# Shaping a minibinder against a fungal Cyanovirin-N domain

The binder covers a strand and a proline-rich loop on a Cyanovirin-N domain-containing protein from Sordariomycetes, along with a neighboring acidic stretch. Nothing here is measured in a lab: structures and outcomes alike are computed.

Target: MKSLTAVALLAASANVLAASDFSVTCIDEAVDPKTQVLTANCDTGDGKGTLKATSLDLDDCFAYTDNKIVLSRRGNFSQFCDDCHLYYLPDPYWPRLLAWVNCTCIGAADEVAVNIDWGIENNFGTLRC

Starting binder, 74 residues: MKKMRVFKEELESGHKVYYANVDGYAFLLFIDLEGNEIFEAKRQGNKPLPEEYREKFLEAVKNIEDPSIEVELR

Computed backbone of the complex, before any changes:
């Protein structure tokens, strides 16, 4: 009987499906191109659909290294990047959109993009990295 | 409304998606392996989503499948 194995597999699958992607449980996302602060209204996880207004300074989450924006706590990427714009690209596996930002960064010929959905979570209504 | 540029991609799973970003809105049309359509939209901030944007997106998707027809975005 595979019920215990199926439970563990389902839990792992559910964690992969929902674990990192803040934009799945948040709405009204915006990034201020002057401050690089992400704002959103995020589900608190109370099962009632309660939304909490929350913000996260992307400088606390990302650094700019080798012409790339990368996940790095207190990375202060905005010292080298500005004019960041939020946009959305398809999830490679699921019927949903994921949040990205494009920024103008020192030393790069083109805008530099990063998937911020894979670096930021909604923790019971609070954005954090 | 700015010109809407719609992209078509085939995912690793073999599913087809169409997507666009325009004027702070984003749209996705996902077609599952049975041919069912799943539509999603995102908006930046608390902007209302006008129905004409959804309509123009879906019309543009049809024009990708028939390149002889251009979608007029005004």
């Amino acid at each position: 009987m595979k019920s215990l194995t199926a439970v563990a597999l389902l839990a792992a699958s559910a964690n992969v499906l929902a674990a990192s992607d803040f934009s799945v449980t948040c709405i009204d996302e915006a990034v201020d191109p002057k401050t690089q602060v992400l704002t959103a209204n995020c589900d608190t996880g109370d099962g009632k659909g309660t939304l909490k207004a929350t913000s996260l300074d992307l400088d606390d989450c990302f650094a700019y290294t080798d012409n790339k924006i990368v996940l790095s706590r207190r990375g202060n990427f905005s010292q080298f990047c500005d004019d960041c714009h939020l946009y959305y690209l398809p999830d490679p596996y699921w019927p949903r959109l994921l949040a990205w930002v494009n920024c103008t960064c020192i030393g790069a010929a083109d805008e530099v993009a990063v998937n911020i959905d894979w670096g930021i979570e909604n923790n019971f209504g609070t954005l954090r990295c | 409304m700015k010109k809407m540029r719609v992209f078509k991609e085939e995912l690793e799973s073999g599913h087809k998606v169409y997507y666009a970003n325009v004027d702070g809105y984003a749209f996705l049309l996902f077609i599952d392996l049975e041919g069912n359509e799943i539509f999603e939209a995102k908006r930046q901030g608390n902007k209302p989503l006008p129905e004409e944007y959804r309509e123009k997106f879906l019309e543009a998707v049809k024009n990708i499948e028939d390149p002889s027809i251009e979608v007029e975005l005004r």

Each step changes the parent sequence, the best binder so far, and is compared with it.

## Step 1

Q: What does Tyr19Lys do?

A: Computed binding goes down sharply. Tyr19, on binder strand 2, lies against the target's Leu89 and Pro90, and the variant cannot be placed reliably. A charged chain probably substitutes poorly for a ring on this nonpolar patch. The parent stays.

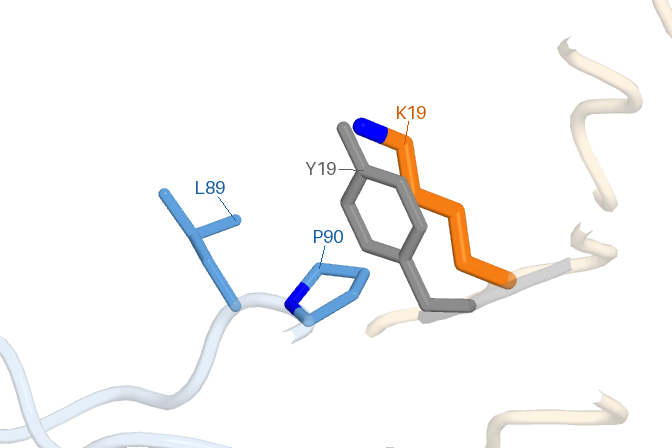
Tyr19Lys beside target Leu89 and Pro90, with the old side chain gray, the new one orange and the target blue. These views use one predicted model apiece and draw its polar contacts as dashes; a bond that most other predictions lack is treated as absent in the text.

## Step 2

Q: How do Leu11Met, Asn21Ser, Arg43Phe and Asn46Gln fare together?

A: They are predicted to be strongly deleterious and are dropped. In the parent, Leu11 touches target Pro92, Asn21 hydrogen-bonds to the backbone of target Tyr88, and Arg43 pairs with target Asp28, which Asn46 grazes. Phenylalanine cannot form that salt bridge, but without a dependable pose no single change can be blamed.

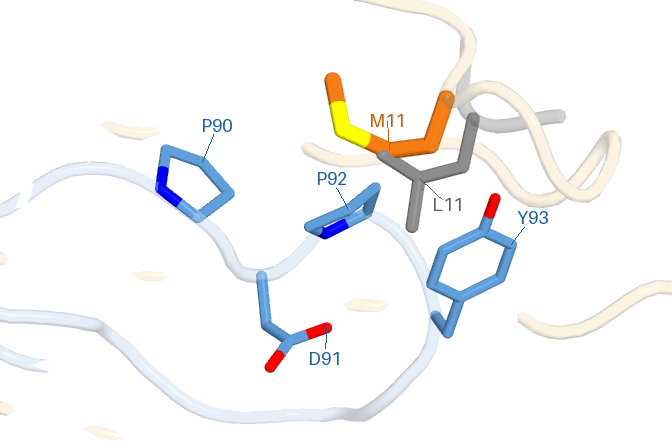
Leu11Met near target Pro90, Asp91, Pro92 and Tyr93.

## Step 3

Q: What about Tyr19Ala, Asn21Gln, Phe27Leu and Phe30Trp?

A: The modelled interface deteriorates greatly, so the parent stands. Ala19 keeps target Pro90 but loses Leu89, and binder Glu40 lets go of target Arg96 and Leu97. These losses may outweigh the new reach of Gln21 to target Leu86 and of Trp30 to target Tyr93 and Trp94. Position 27 remains peripheral.

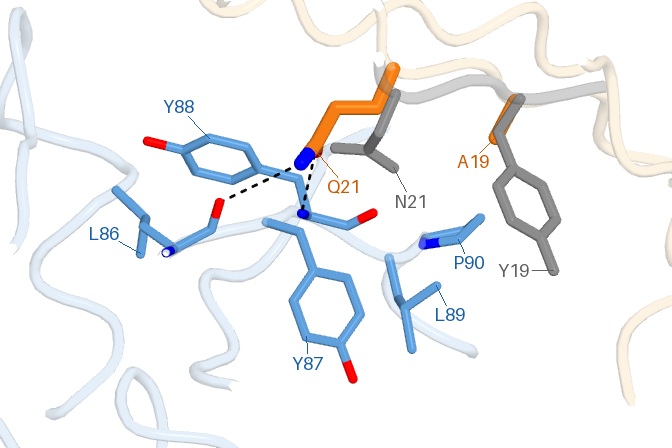
Asn21Gln and Tyr19Ala along target Leu86 to Pro90.

## Step 4

Q: What follows from Glu12Ile?

A: It is predicted to be beneficial and enters the parent sequence. Glu12, in a binder loop, only brushes target Tyr93. Ile12 rests against target Pro92 and Tyr93 and makes a backbone hydrogen bond with Pro92. A nonpolar side chain plausibly suits these rings better than a carboxylate, even though binder Leu28, Glu40 and Lys42 give up some packing.

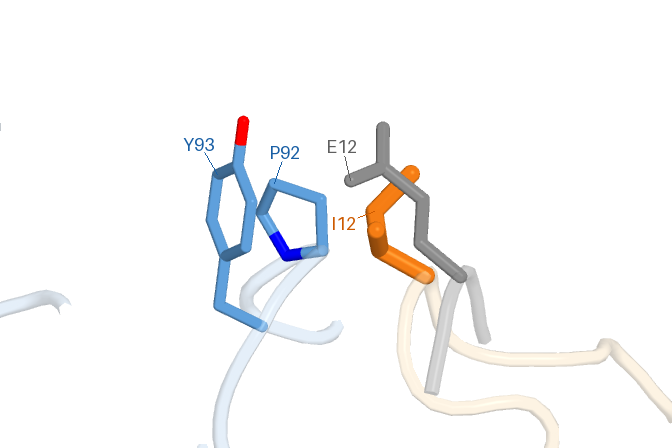
Glu12Ile at target Pro92 and Tyr93, with the old binder laid onto the new pose.

## Step 5

Q: What is the effect of Phe7Ile, Leu28Phe, Arg43Lys and Asn63Lys?

A: Computed binding goes up, and all four carry forward. On strand 3, Phe28 keeps leucine's contacts with target Pro90, Arg96 and Leu97 and also reaches Pro95. Lys43 preserves the salt bridge to target Asp28, binder Gln44 engages target Leu86, and positions 7 and 63 make no lasting contact. The larger ring may fill the site better, though its share is not isolated.

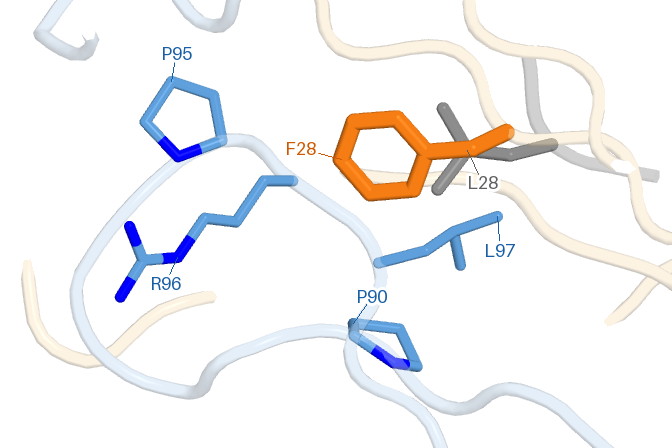
Leu28Phe among target Pro90, Pro95, Arg96 and Leu97.

## Step 6

Q: How do Glu9Ala and Phe39Tyr turn out?

A: The pair is computed to be favorable and joins the parent. Glu9, on strand 1, just skims target Pro90, and neither new residue holds a target contact. The contacts do not explain the gain.

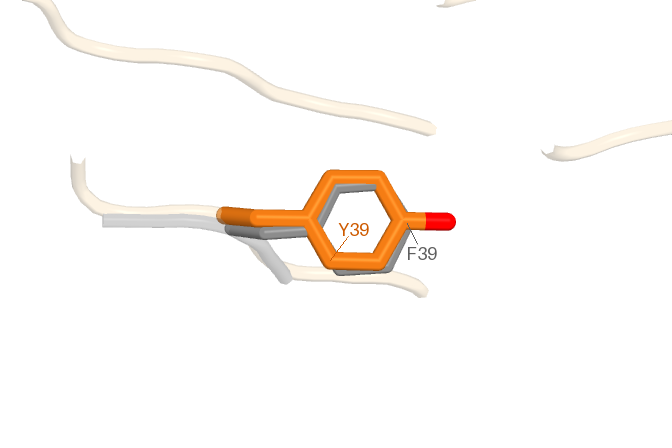
Phe39Tyr, with no target residue close enough to be drawn.

## Step 7

Q: What happens with Phe28Asn and Lys42Leu?

A: They are expected to hurt badly and are not kept. No trustworthy pose emerges. Asparagine lacks Phe28's broad nonpolar face. Leucine cannot reproduce the hydrogen bonds from Lys42, on strand 4, to the backbone of target Ser23 and Cys26, or its salt bridge with target Glu29. Either loss could be responsible.

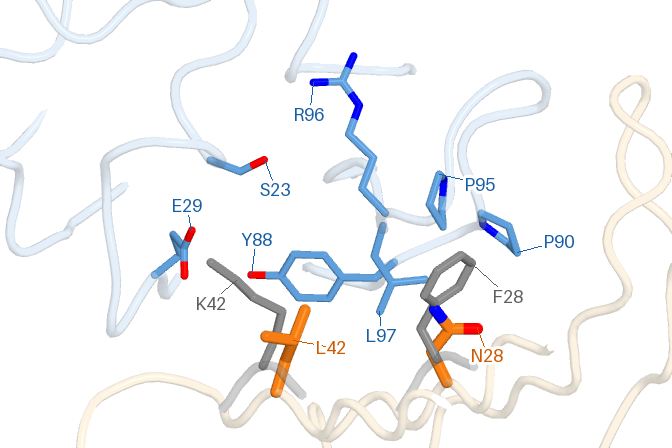
Lys42Leu and Phe28Asn with target Ser23, Glu29, Tyr88, Pro90 and Pro95 to Leu97.

## Step 8

Q: And Phe28Arg alone?

A: The modelled interface deteriorates severely, leaving the pose uncertain and the parent unchanged. Arginine would bring a positive charge between the target's prolines and Leu97, next to its Arg96, which is probably a poor trade for the ring.

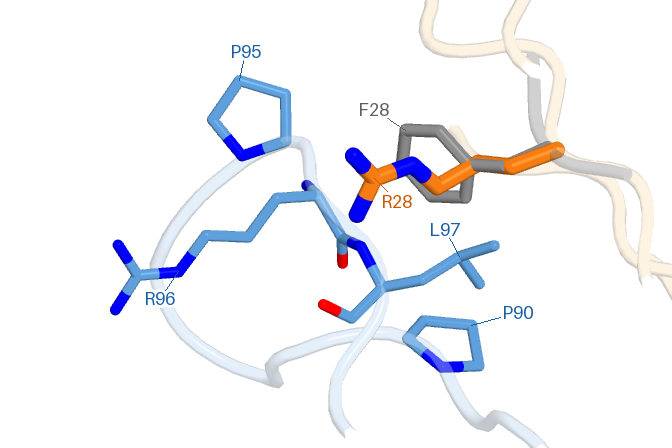
Phe28Arg laid onto the parent's pose, by target Pro90, Pro95, Arg96 and Leu97.

## Step 9

Q: What comes of Val17Leu, Tyr19Arg, Phe27Gln and Phe28Met?

A: This set is computed to be highly unfavorable and is discarded. Val17, Tyr19 and Phe28 all meet target Pro90 in the parent, while Phe27 grazes target Leu97. The variant has no reliable placement. Arg19 echoes the charge introduced in step 1, but the other changes may contribute.

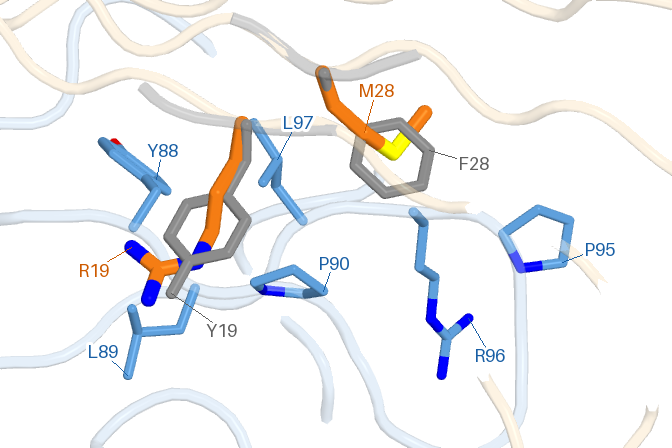
Phe28Met and Tyr19Arg laid onto the parent's pose, near target Tyr88 to Pro90 and Pro95 to Leu97.

## Step 10

Q: Where do Ile12Asn, Phe30Met, Gln44Trp and Gly45Arg lead?

A: Computed binding goes far down, and the parent remains. Asn12 and Met30 retain their predecessors' contacts. Trp44 touches target Leu86 and Tyr88 but loses the hydrogen bond to Leu86, and Arg45 loses glycine's backbone bonds with target Asp28 and Glu29. This binder loop may need glycine's flexibility to approach so closely.

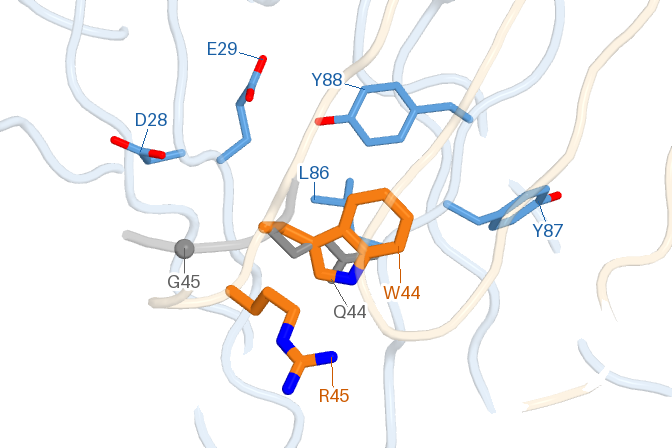
Gln44Trp and Gly45Arg near target Asp28, Glu29 and Leu86 to Tyr88.

## Step 11

Q: How does the binder respond to Ile12Tyr, Asn21Val, Phe28Tyr and Asn46His?

A: The combination is predicted to be markedly deleterious and is set aside. Tyr12 keeps isoleucine's contacts, Tyr28 adds a hydrogen bond to the backbone of target Arg96, and His46 leans on target Asp28. However, Val21 loses target Tyr87 and Tyr88, binder Val17 leaves target Pro90, and binder Gly45 drops its bond to Asp28. The losses appear to dominate.

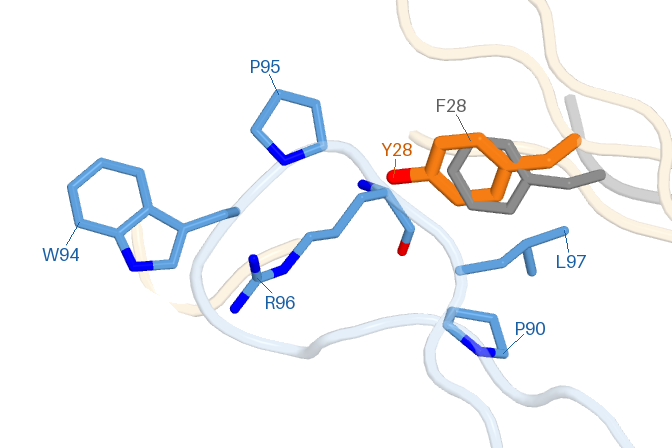
Phe28Tyr among target Pro90 and Trp94 to Leu97.

## Step 12

Q: What do Lys43Glu and Gln44Met do?

A: They are expected to hurt, so neither is retained. Glu43 replaces the salt bridge to target Asp28 with a likely repulsion. Met44 spreads over target Leu86, Tyr87 and Tyr88 but forfeits glutamine's hydrogen bond. The extra packing apparently does not compensate.

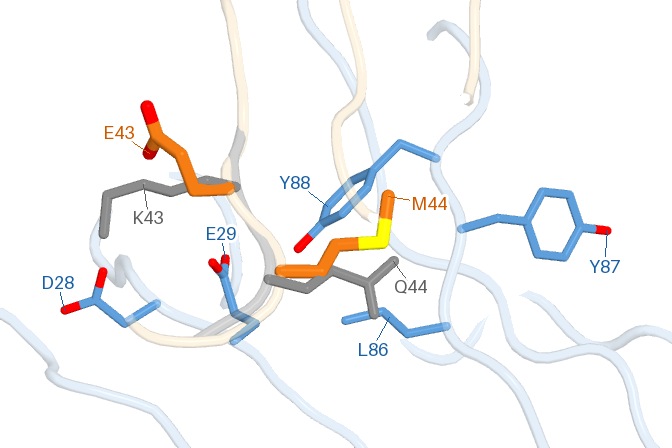
Gln44Met and Lys43Glu near target Asp28, Glu29 and Leu86 to Tyr88.

## Step 13

Q: What results from Ala26Ile and Gln44Asp?

A: Computed binding goes down steeply, and the parent is kept. Ala26, on strand 3, sits against target Tyr88, where isoleucine may be too bulky. Asp44 would shorten the side chain at target Leu86 and add negative charge near the acidic stretch. With the pose unresolved, both explanations are tentative.

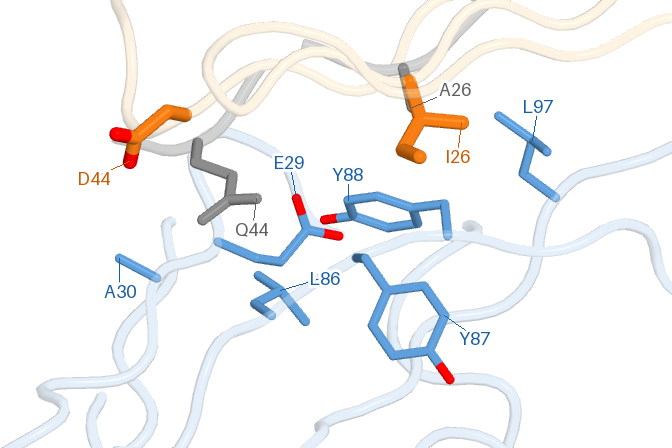
Gln44Asp and Ala26Ile laid onto the parent's pose, near target Glu29, Leu86, Tyr88 and Leu97.

## Step 14

Q: How does Leu11Ile fare?

A: It is computed to be unfavorable and is left out. Leu11, on strand 1, nestles against target Pro92, whereas Ile11 only skims Asp91 and Pro92. The two side chains are equal in size, so the position of the branch probably matters.

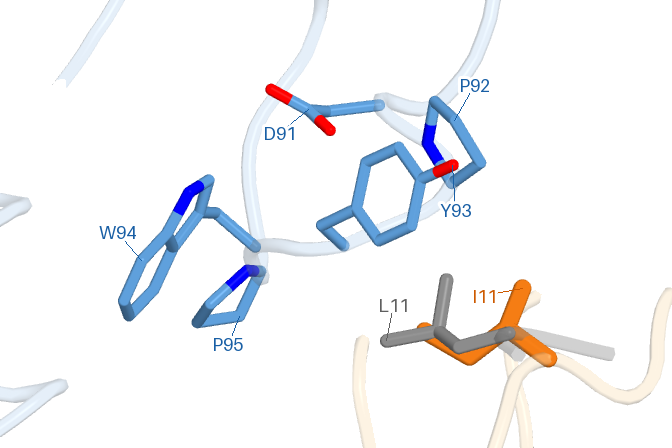
Leu11Ile beside target Asp91 to Pro95.

## Step 15

Q: What is the result of Lys42His and Gly45Met?

A: The modelled interface deteriorates drastically, and the parent holds. Both positions lose their target contacts and the pose shifts. Binder Lys43 switches from target Asp28 to Glu29, while binder Ile38 leaves target Pro95 and binder Glu40 loses its bond to target Leu97. Lys42 and Gly45 may together hold the binder in register.

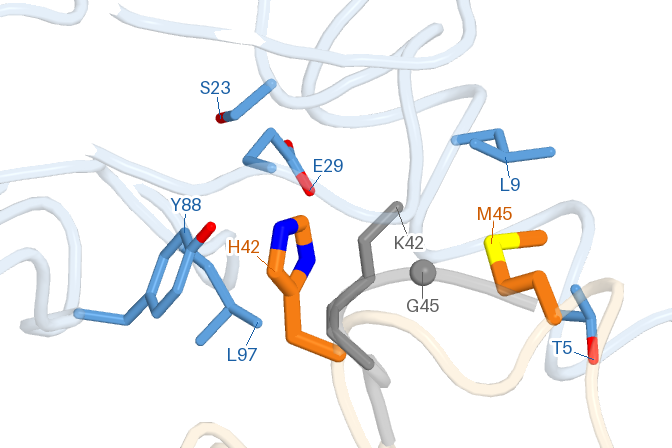
Lys42His and Gly45Met with target Ser23, Glu29, Tyr88 and Leu97, the old binder laid onto the new pose.

## Step 16

Q: What does Ile38Val do?

A: It is predicted to be neutral, and the parent keeps isoleucine. Both side chains touch target Pro95 from strand 4, so the extra carbon seems dispensable.

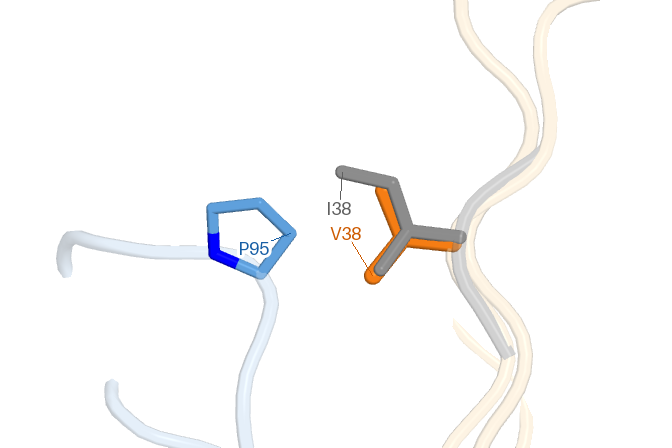
Ile38Val against target Pro95.

## What the target wants

The best design is the parent from step 6, carrying Phe7Ile, Glu9Ala, Glu12Ile, Leu28Phe, Phe39Tyr, Arg43Lys and Asn63Lys. Its interface is confidently modelled and is predicted to be far better than the starting one.

Final binder: MKKMRVIKAELISGHKVYYANVDGYAFFLFIDLEGNEIYEAKKQGNKPLPEEYREKFLEAVKKIEDPSIEVELR

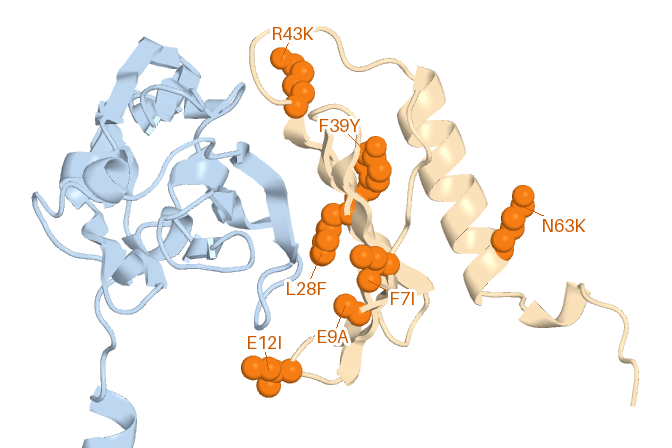
The final complex, with the target pale blue, the binder pale orange and the changed side chains as orange spheres.

Over the target's proline-rich loop, the predictions favor nonpolar and aromatic cover: binder Leu11 and Ile12 at Pro92, Val17 and Tyr19 at Pro90, Phe28 between Pro90 and Leu97, and Phe30 with isoleucine or valine 38 at Pro95. Single changes argue against positive charge at binder positions 19 and 28, and against isoleucine at 11.

Elsewhere they favor precise polar contacts, though the evidence comes from combined changes. Binder Asn21, Glu40 and Gln44 bond to the backbone of target Tyr88, Leu97 and Leu86 respectively, with a small Ala26 against Tyr88. The acidic stretch appears to want binder Lys42, a positive residue at 43 and Gly45. The predictions disfavor placing acids there, or trading these hydrogen bonds for bulk.